The target is a PF0610-like rubredoxin-like zinc beta-ribbon domain-containing protein from Candidatus Woesearchaeota.

Target sequence: MTRRKEIIEILKKHKISVQELTNIYKTEISEIMEDVDHIKTSFKQKFKTKPPQCNFCGFVYKERSKIKKPSRCPKCKHEDIIPLLFWIEE

Starting nanobody, numbered sequentially along the chain: QVQLQESGGGLVQPGGSLRLSCAASGSFREILIEGWYRQTPGNQRELVATISSSGKIDYADSLKGRFTISRENAENTVYLQMNSLKPEDTAIYYCKYLLATRDERIGAYWGQGTQVTVSS

All structures and outcomes here are computed predictions, and none has been tested by experiment.

## Mutant 1: A108L

In the binder's CDR3, Ala108 only grazes target Ile24. Replacing it with leucine is predicted to strengthen binding, and this mutant becomes the parent sequence. Leu108 rests against target Ile24 and Tyr25, probably covering a hydrophobic patch that alanine is too short to fill.

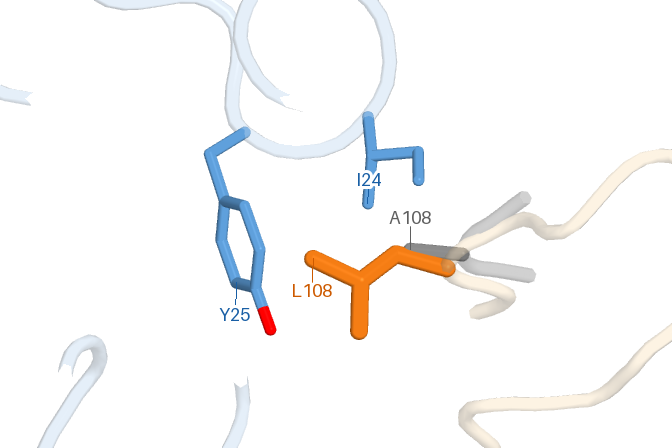
A108L beside target Ile24 and Tyr25, with the old side chain gray, the new one orange and target residues blue. Each close-up shows one of several predicted models, with close polar atoms joined by dashes; a bond that most other predictions lack is treated as absent in the text.

## Mutant 2: T50I+D58I

Thr50 and Asp58 in CDR2 both hydrogen-bond to the backbone of target Met1. With isoleucine at both positions, the mutant scores below the parent sequence. Ile50 brushes target Thr2 and Glu6, while Ile58 lies against Lys5. Hydrocarbon side chains cannot supply the bonds to Met1, a likely cost, and binder Glu30 also loses its salt bridge to target Lys13.

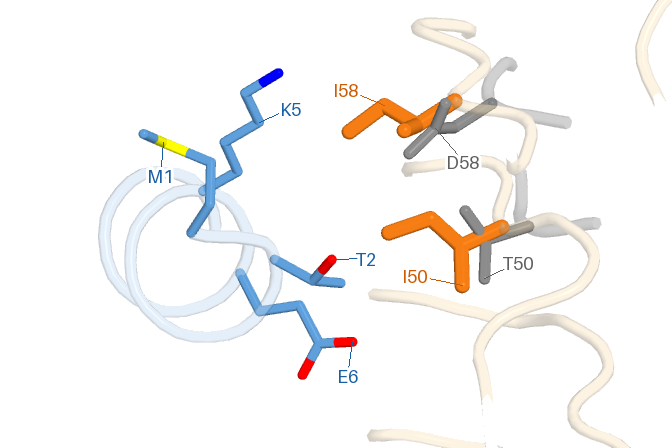
T50I+D58I with target Met1, Thr2, Lys5 and Glu6.

## Mutant 3: T50N+L108F

Binder Thr50 bonds to the target's Met1 backbone, and Leu108 covers target Ile24 and Tyr25. Predicted binding is about the same after these edits, so the parent sequence stays. Asn50 touches Met1 without the hydrogen bond, and Phe108 covers the same patch as leucine. Binder Ser52 gains a bond to target Glu9 while binder Lys96 loses its salt bridge to target Glu6, so gains and losses may cancel.

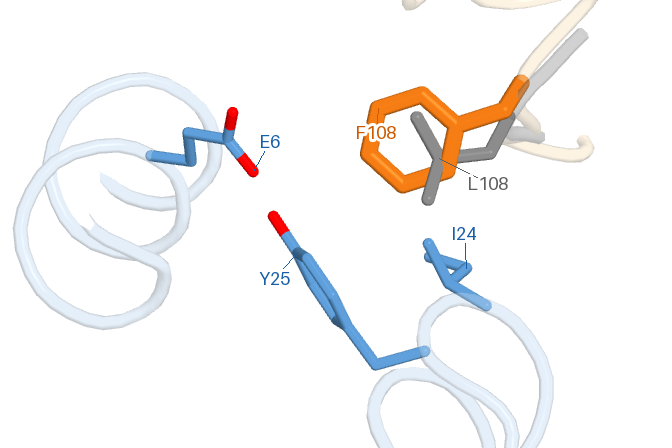
L108F with target Glu6, Ile24 and Tyr25.

## Mutant 4: R29D+E30D+S52Y+S54Y

In CDR1, Arg29 skims target His14, and Glu30 pairs with target Lys13 and bonds to His14. In CDR2, Ser52 touches target Glu9 and Ser54 hydrogen-bonds to it. The combination is computed to be unfavorable. Asp29 has no steady partner, and Asp30 keeps only the salt bridge. Tyr52 meets target Lys5 and Glu9, but Tyr54 merely brushes Glu9 and Lys12. The lost hydrogen bonds, including binder Thr50's to target Met1, may outweigh new polar contacts nearby.

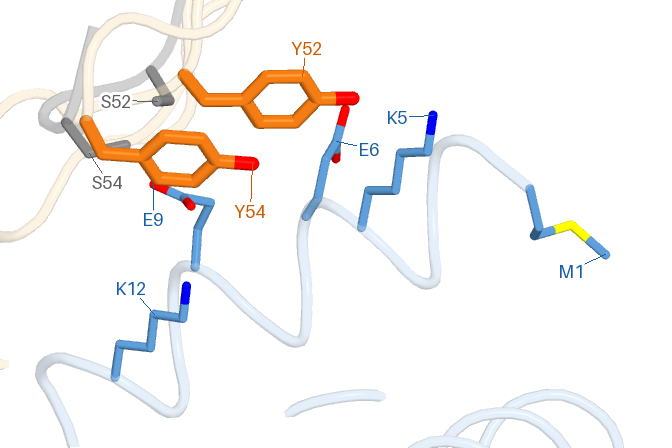
S52Y+S54Y near target Lys5, Glu9 and Lys12.

## Mutant 5: R29E+L98T+I106T+L108M

Binder Arg29 skims target His14, while Leu98, Ile106 and Leu108 together cover target Ile10, His14, Ile24 and Tyr25. This mutant is expected to be a far weaker binder. It cannot be placed reliably on the target, so its contacts are unknown. Small, polar threonines plausibly erode the hydrophobic face of CDR3.

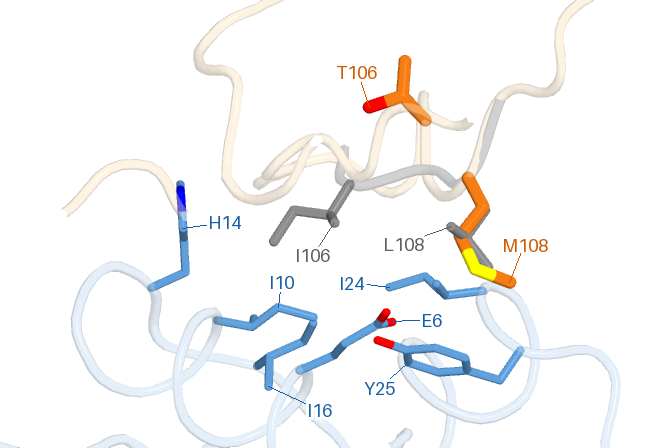
I106T+L108M laid onto the parent sequence's pose, near target Ile10, His14, Ile24 and Tyr25.

## Mutant 6: I33V+S53N+D58K+L98F

Binder Ile33 lies against target Met1, Glu6 and Glu9, and Leu98 against target Ile10. The binder's Ser53 and Asp58 hydrogen-bond to target Lys13 and Met1, respectively. The mutant scores far below the parent sequence, and its binding mode is uncertain. Charge reversal at 58 or crowding at 98 could be responsible.

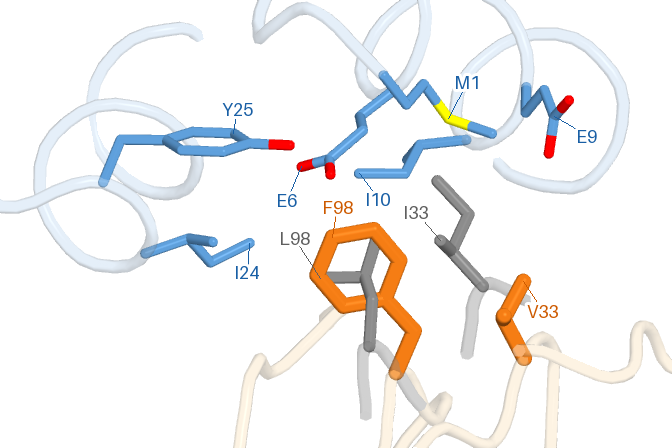
I33V+L98F near target Met1, Glu6, Glu9 and Ile10.

## Mutant 7: E104D

Glu104 in CDR3 has no steady contact with the target. Shortening it leaves predicted binding essentially unchanged, and the edit is not kept. Asp104 just reaches target His14, apparently too lightly to matter.

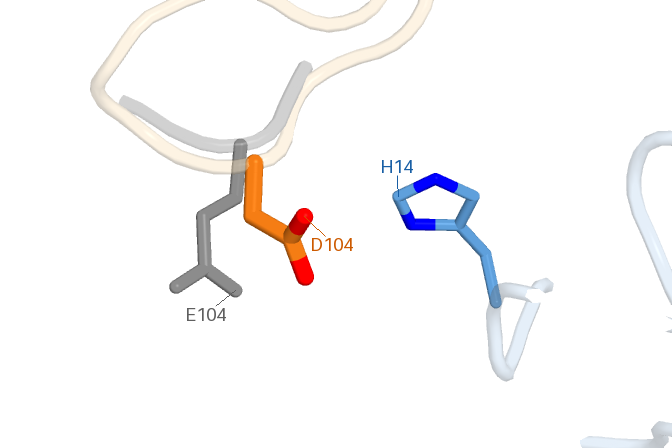
E104D beside target His14.

## Mutant 8: E30L+S52K+S53N+L98P

The binder's Glu30, Ser52 and Ser53 engage target Glu9, Lys13 and His14 between them, and Leu98 sits against target Ile10. Together the edits are predicted to weaken binding greatly. No dependable arrangement of the complex emerges. Leucine cannot keep Glu30's salt bridge, and proline may distort CDR3, but neither effect is isolated.

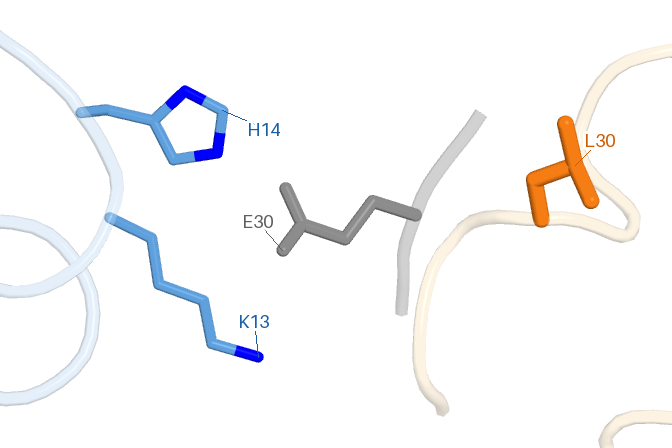
E30L overlaid on the parent sequence's pose, with target Lys13 and His14.

## Mutant 9: R29D+I33H+D58W+I106L

Binder Ile33 and Asp58 both contact target Met1, Arg29 skims target His14, and Ile106 spans target Ile10, His14 and Ile24. This set is computed to be highly unfavorable, leaving the binder's position unresolved. One possibility is that the rings of histidine and tryptophan fit poorly around Met1.

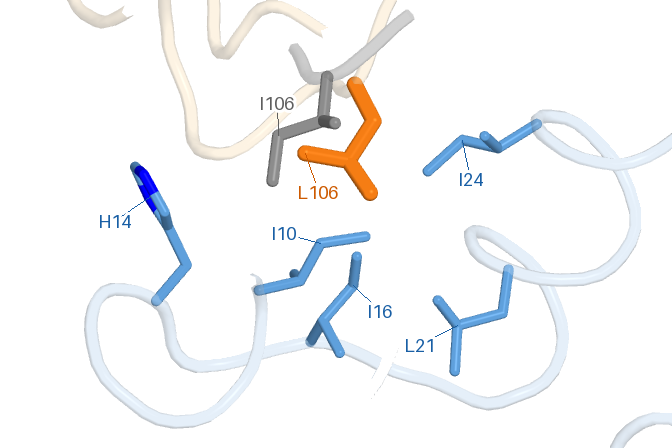
I106L overlaid on the parent sequence's pose, with target Ile10, His14, Ile16, Leu21 and Ile24.

## Mutant 10: S52P+A100L

Binder Ser52 touches target Glu9, and Ala100 grazes target His14. The mutant scores about level with the parent sequence and is set aside. Pro52 meets target Met1 as well as Glu9, and Leu100 settles against His14. Binder Ile33 loses contact with Met1, perhaps offsetting these additions.

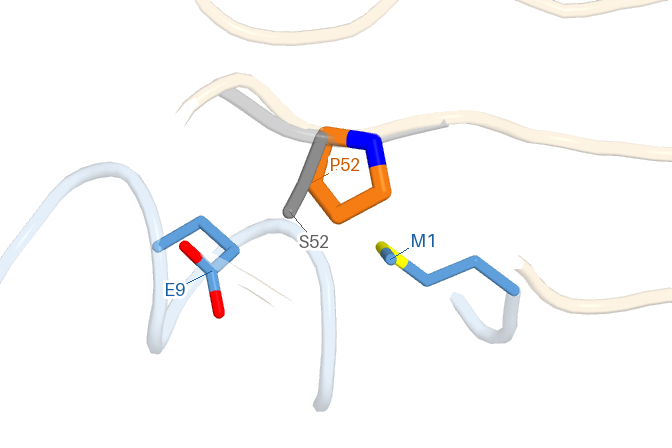
S52P with target Met1 and Glu9.

## Mutant 11: I33V+T50S+A100L+I106V

Binder Ile33 and Thr50 both contact target Met1, Ala100 grazes target His14, and Ile106 spans target Ile10, His14 and Ile24. The mutant is predicted to bind more tightly and becomes the parent sequence.

Val33 still touches Met1, and Ser50 preserves the hydrogen bond to its backbone. Leu100 leans on His14, Val106 adds target Ile16, and binder Glu104 gains a backbone hydrogen bond to His14. A closer fit of CDR3 seems to outweigh CDR1's lost contacts with His14 and binder Ser53's lost bond to target Lys13, though no single edit can take the credit.

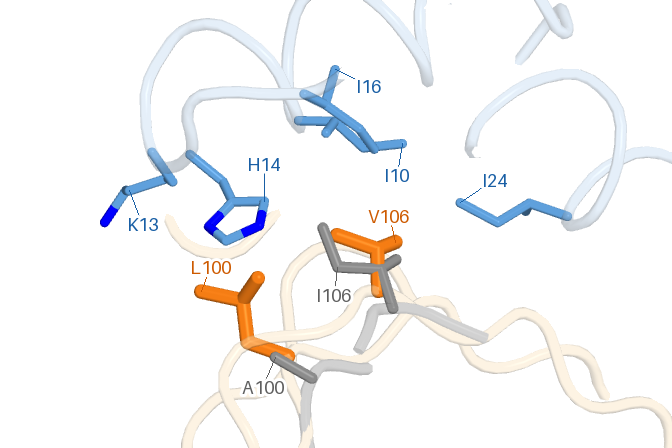
A100L+I106V with target Ile10, Lys13, His14, Ile16 and Ile24.

## Mutant 12: L100R+R105P

Binder Leu100 leans on target His14, and Arg105 lightly touches target His14 and Glu20. A much weaker binder is expected from these edits, and the modelled complex is too uncertain to show contacts. Arginine may be unwelcome near target Lys13, or proline may bend the loop away from His14.

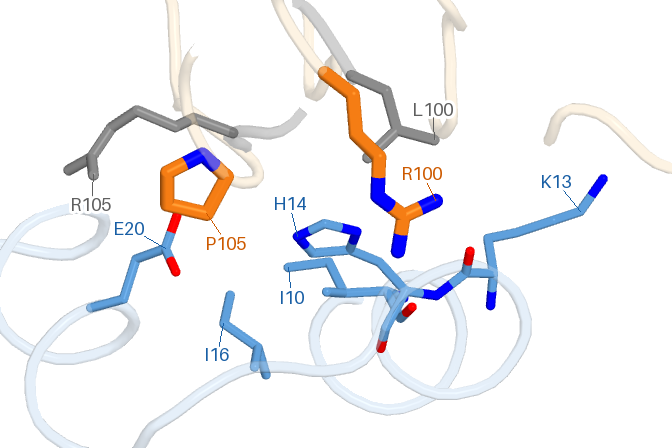
L100R+R105P laid onto the parent sequence's pose, near target Lys13, His14 and Glu20.

## Mutant 13: K56D+E104D

Lys56 in CDR2 has no steady partner, while binder Glu104 bonds through its backbone to target His14. The pair is computed to be favorable, and both edits are carried forward. Asp104 keeps that bond and Asp56 only brushes target Met1, so contacts explain little. E104D alone was neutral in an earlier parent sequence, which hints at K56D, perhaps acting through attraction to the target's basic N-terminal stretch.

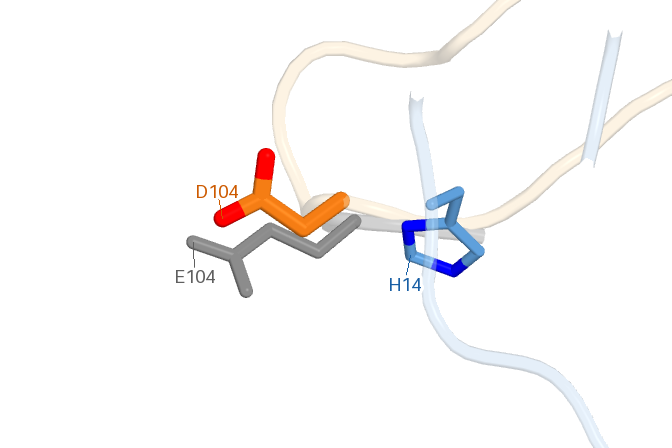
E104D next to target His14.

## Mutant 14: F28I+L98I

Phe28 in CDR1 makes no lasting target contact, and Leu98 in CDR3 lies against target Glu6 and Ile10. The mutant scores above the parent sequence and replaces it. Ile28 also lacks a partner and Ile98 touches the same residues as before, so the contacts leave the gain unexplained. Beta-branching at 98 might steady the base of CDR3.

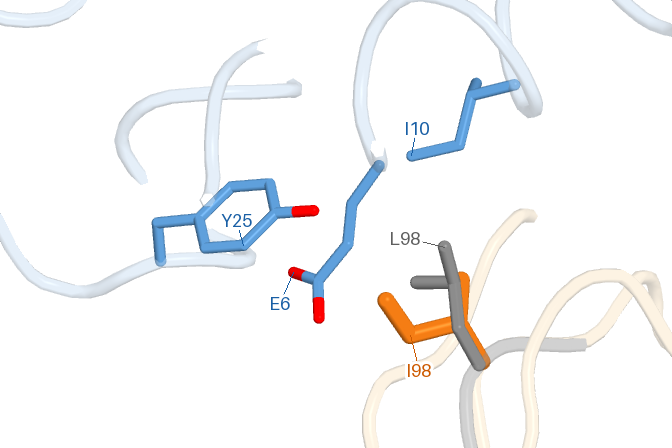
L98I with target Glu6, Ile10 and Tyr25.

## Mutant 15: S50A+S53N

Binder Ser50 hydrogen-bonds to the target's Met1 backbone, and Ser53 now only skims target Glu9 and Lys13. Predicted binding hardly changes, and the parent sequence is retained. Asn53 remains peripheral, while Ala50 trades the bond for nonpolar contact with Met1. That bond thus appears dispensable, at least while binder Asp58 remains.

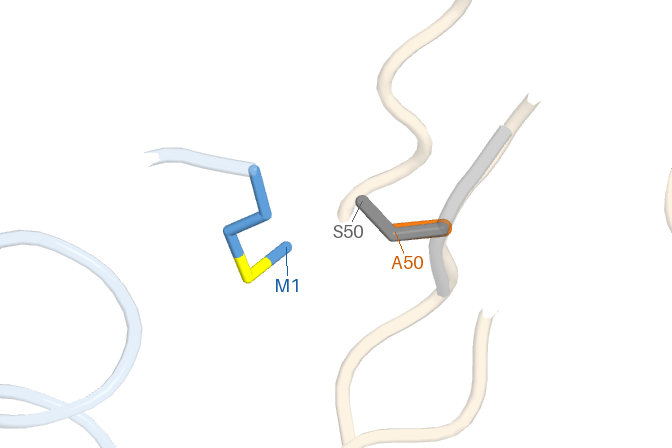
S50A beside target Met1.

## Mutant 16: D104R+V106H

The backbone of binder Asp104 bonds to target His14, and Val106 nestles among target Ile10, His14, Ile16 and Ile24. This mutant is predicted to bind more weakly. Arg104 loses the bond and only grazes target Glu20. His106 keeps valine's neighbors and adds hydrogen bonds to Glu20, but binder Glu30 loses its salt bridge to target Lys13. The new bonds probably fail to repay these losses and the cost of burying a polar ring.

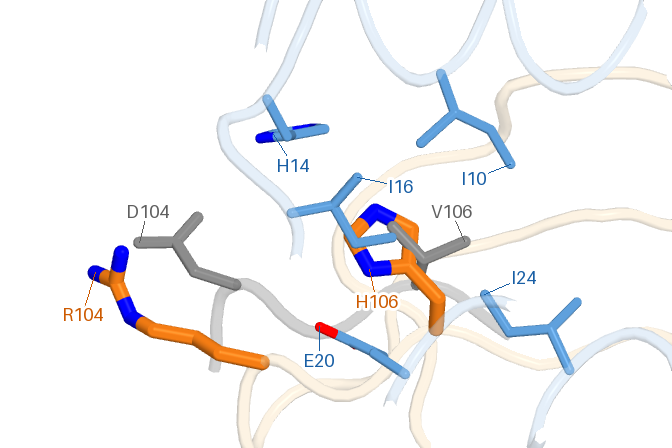
D104R+V106H with target Ile10, His14, Ile16, Glu20 and Ile24.

## What the target wants from a binder

The best design is mutant 14, which scores far above the starting nanobody and has a confidently predicted interface. It carries F28I+I33V+T50S+K56D+L98I+A100L+E104D+I106V+A108L.

Final sequence: QVQLQESGGGLVQPGGSLRLSCAASGSIREILVEGWYRQTPGNQRELVASISSSGDIDYADSLKGRFTISRENAENTVYLQMNSLKPEDTAIYYCKYILLTRDDRVGLYWGQGTQVTVSS

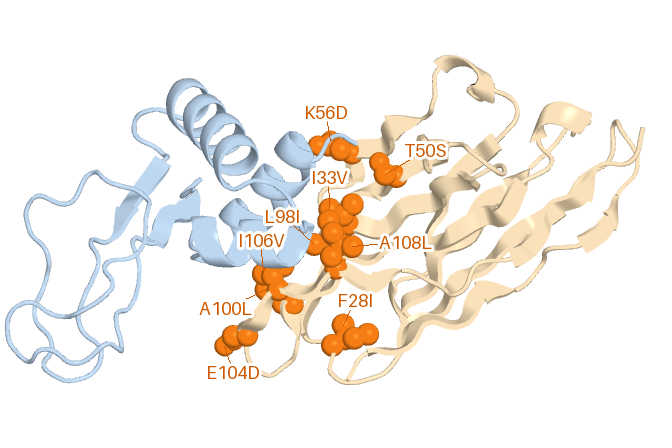
The final complex, with the target pale blue, the binder pale orange and side chains that differ from the start as orange spheres.

The predictions favor an aliphatic CDR3 face, with Ile98, Leu100, Val106 and Leu108 covering target Ile10, His14, Ile16, Ile24 and Tyr25. The clearest evidence is for a hydrophobic side chain larger than alanine at 108. Around target Met1, they favor compact binder residues at 33, 50 and 52, with Asp58 bonding to the target backbone. Salt bridges from binder Glu30 to target Lys13 and binder Lys96 to target Glu6, plus the backbone bond from binder Asp104 to target His14, complete the interface.

The predictions disfavor polar residues at binder positions 98 and 106, proline at 98 or 105, and bulky replacements for Asp58. These edits appear only in combinations, so each warning is an inference.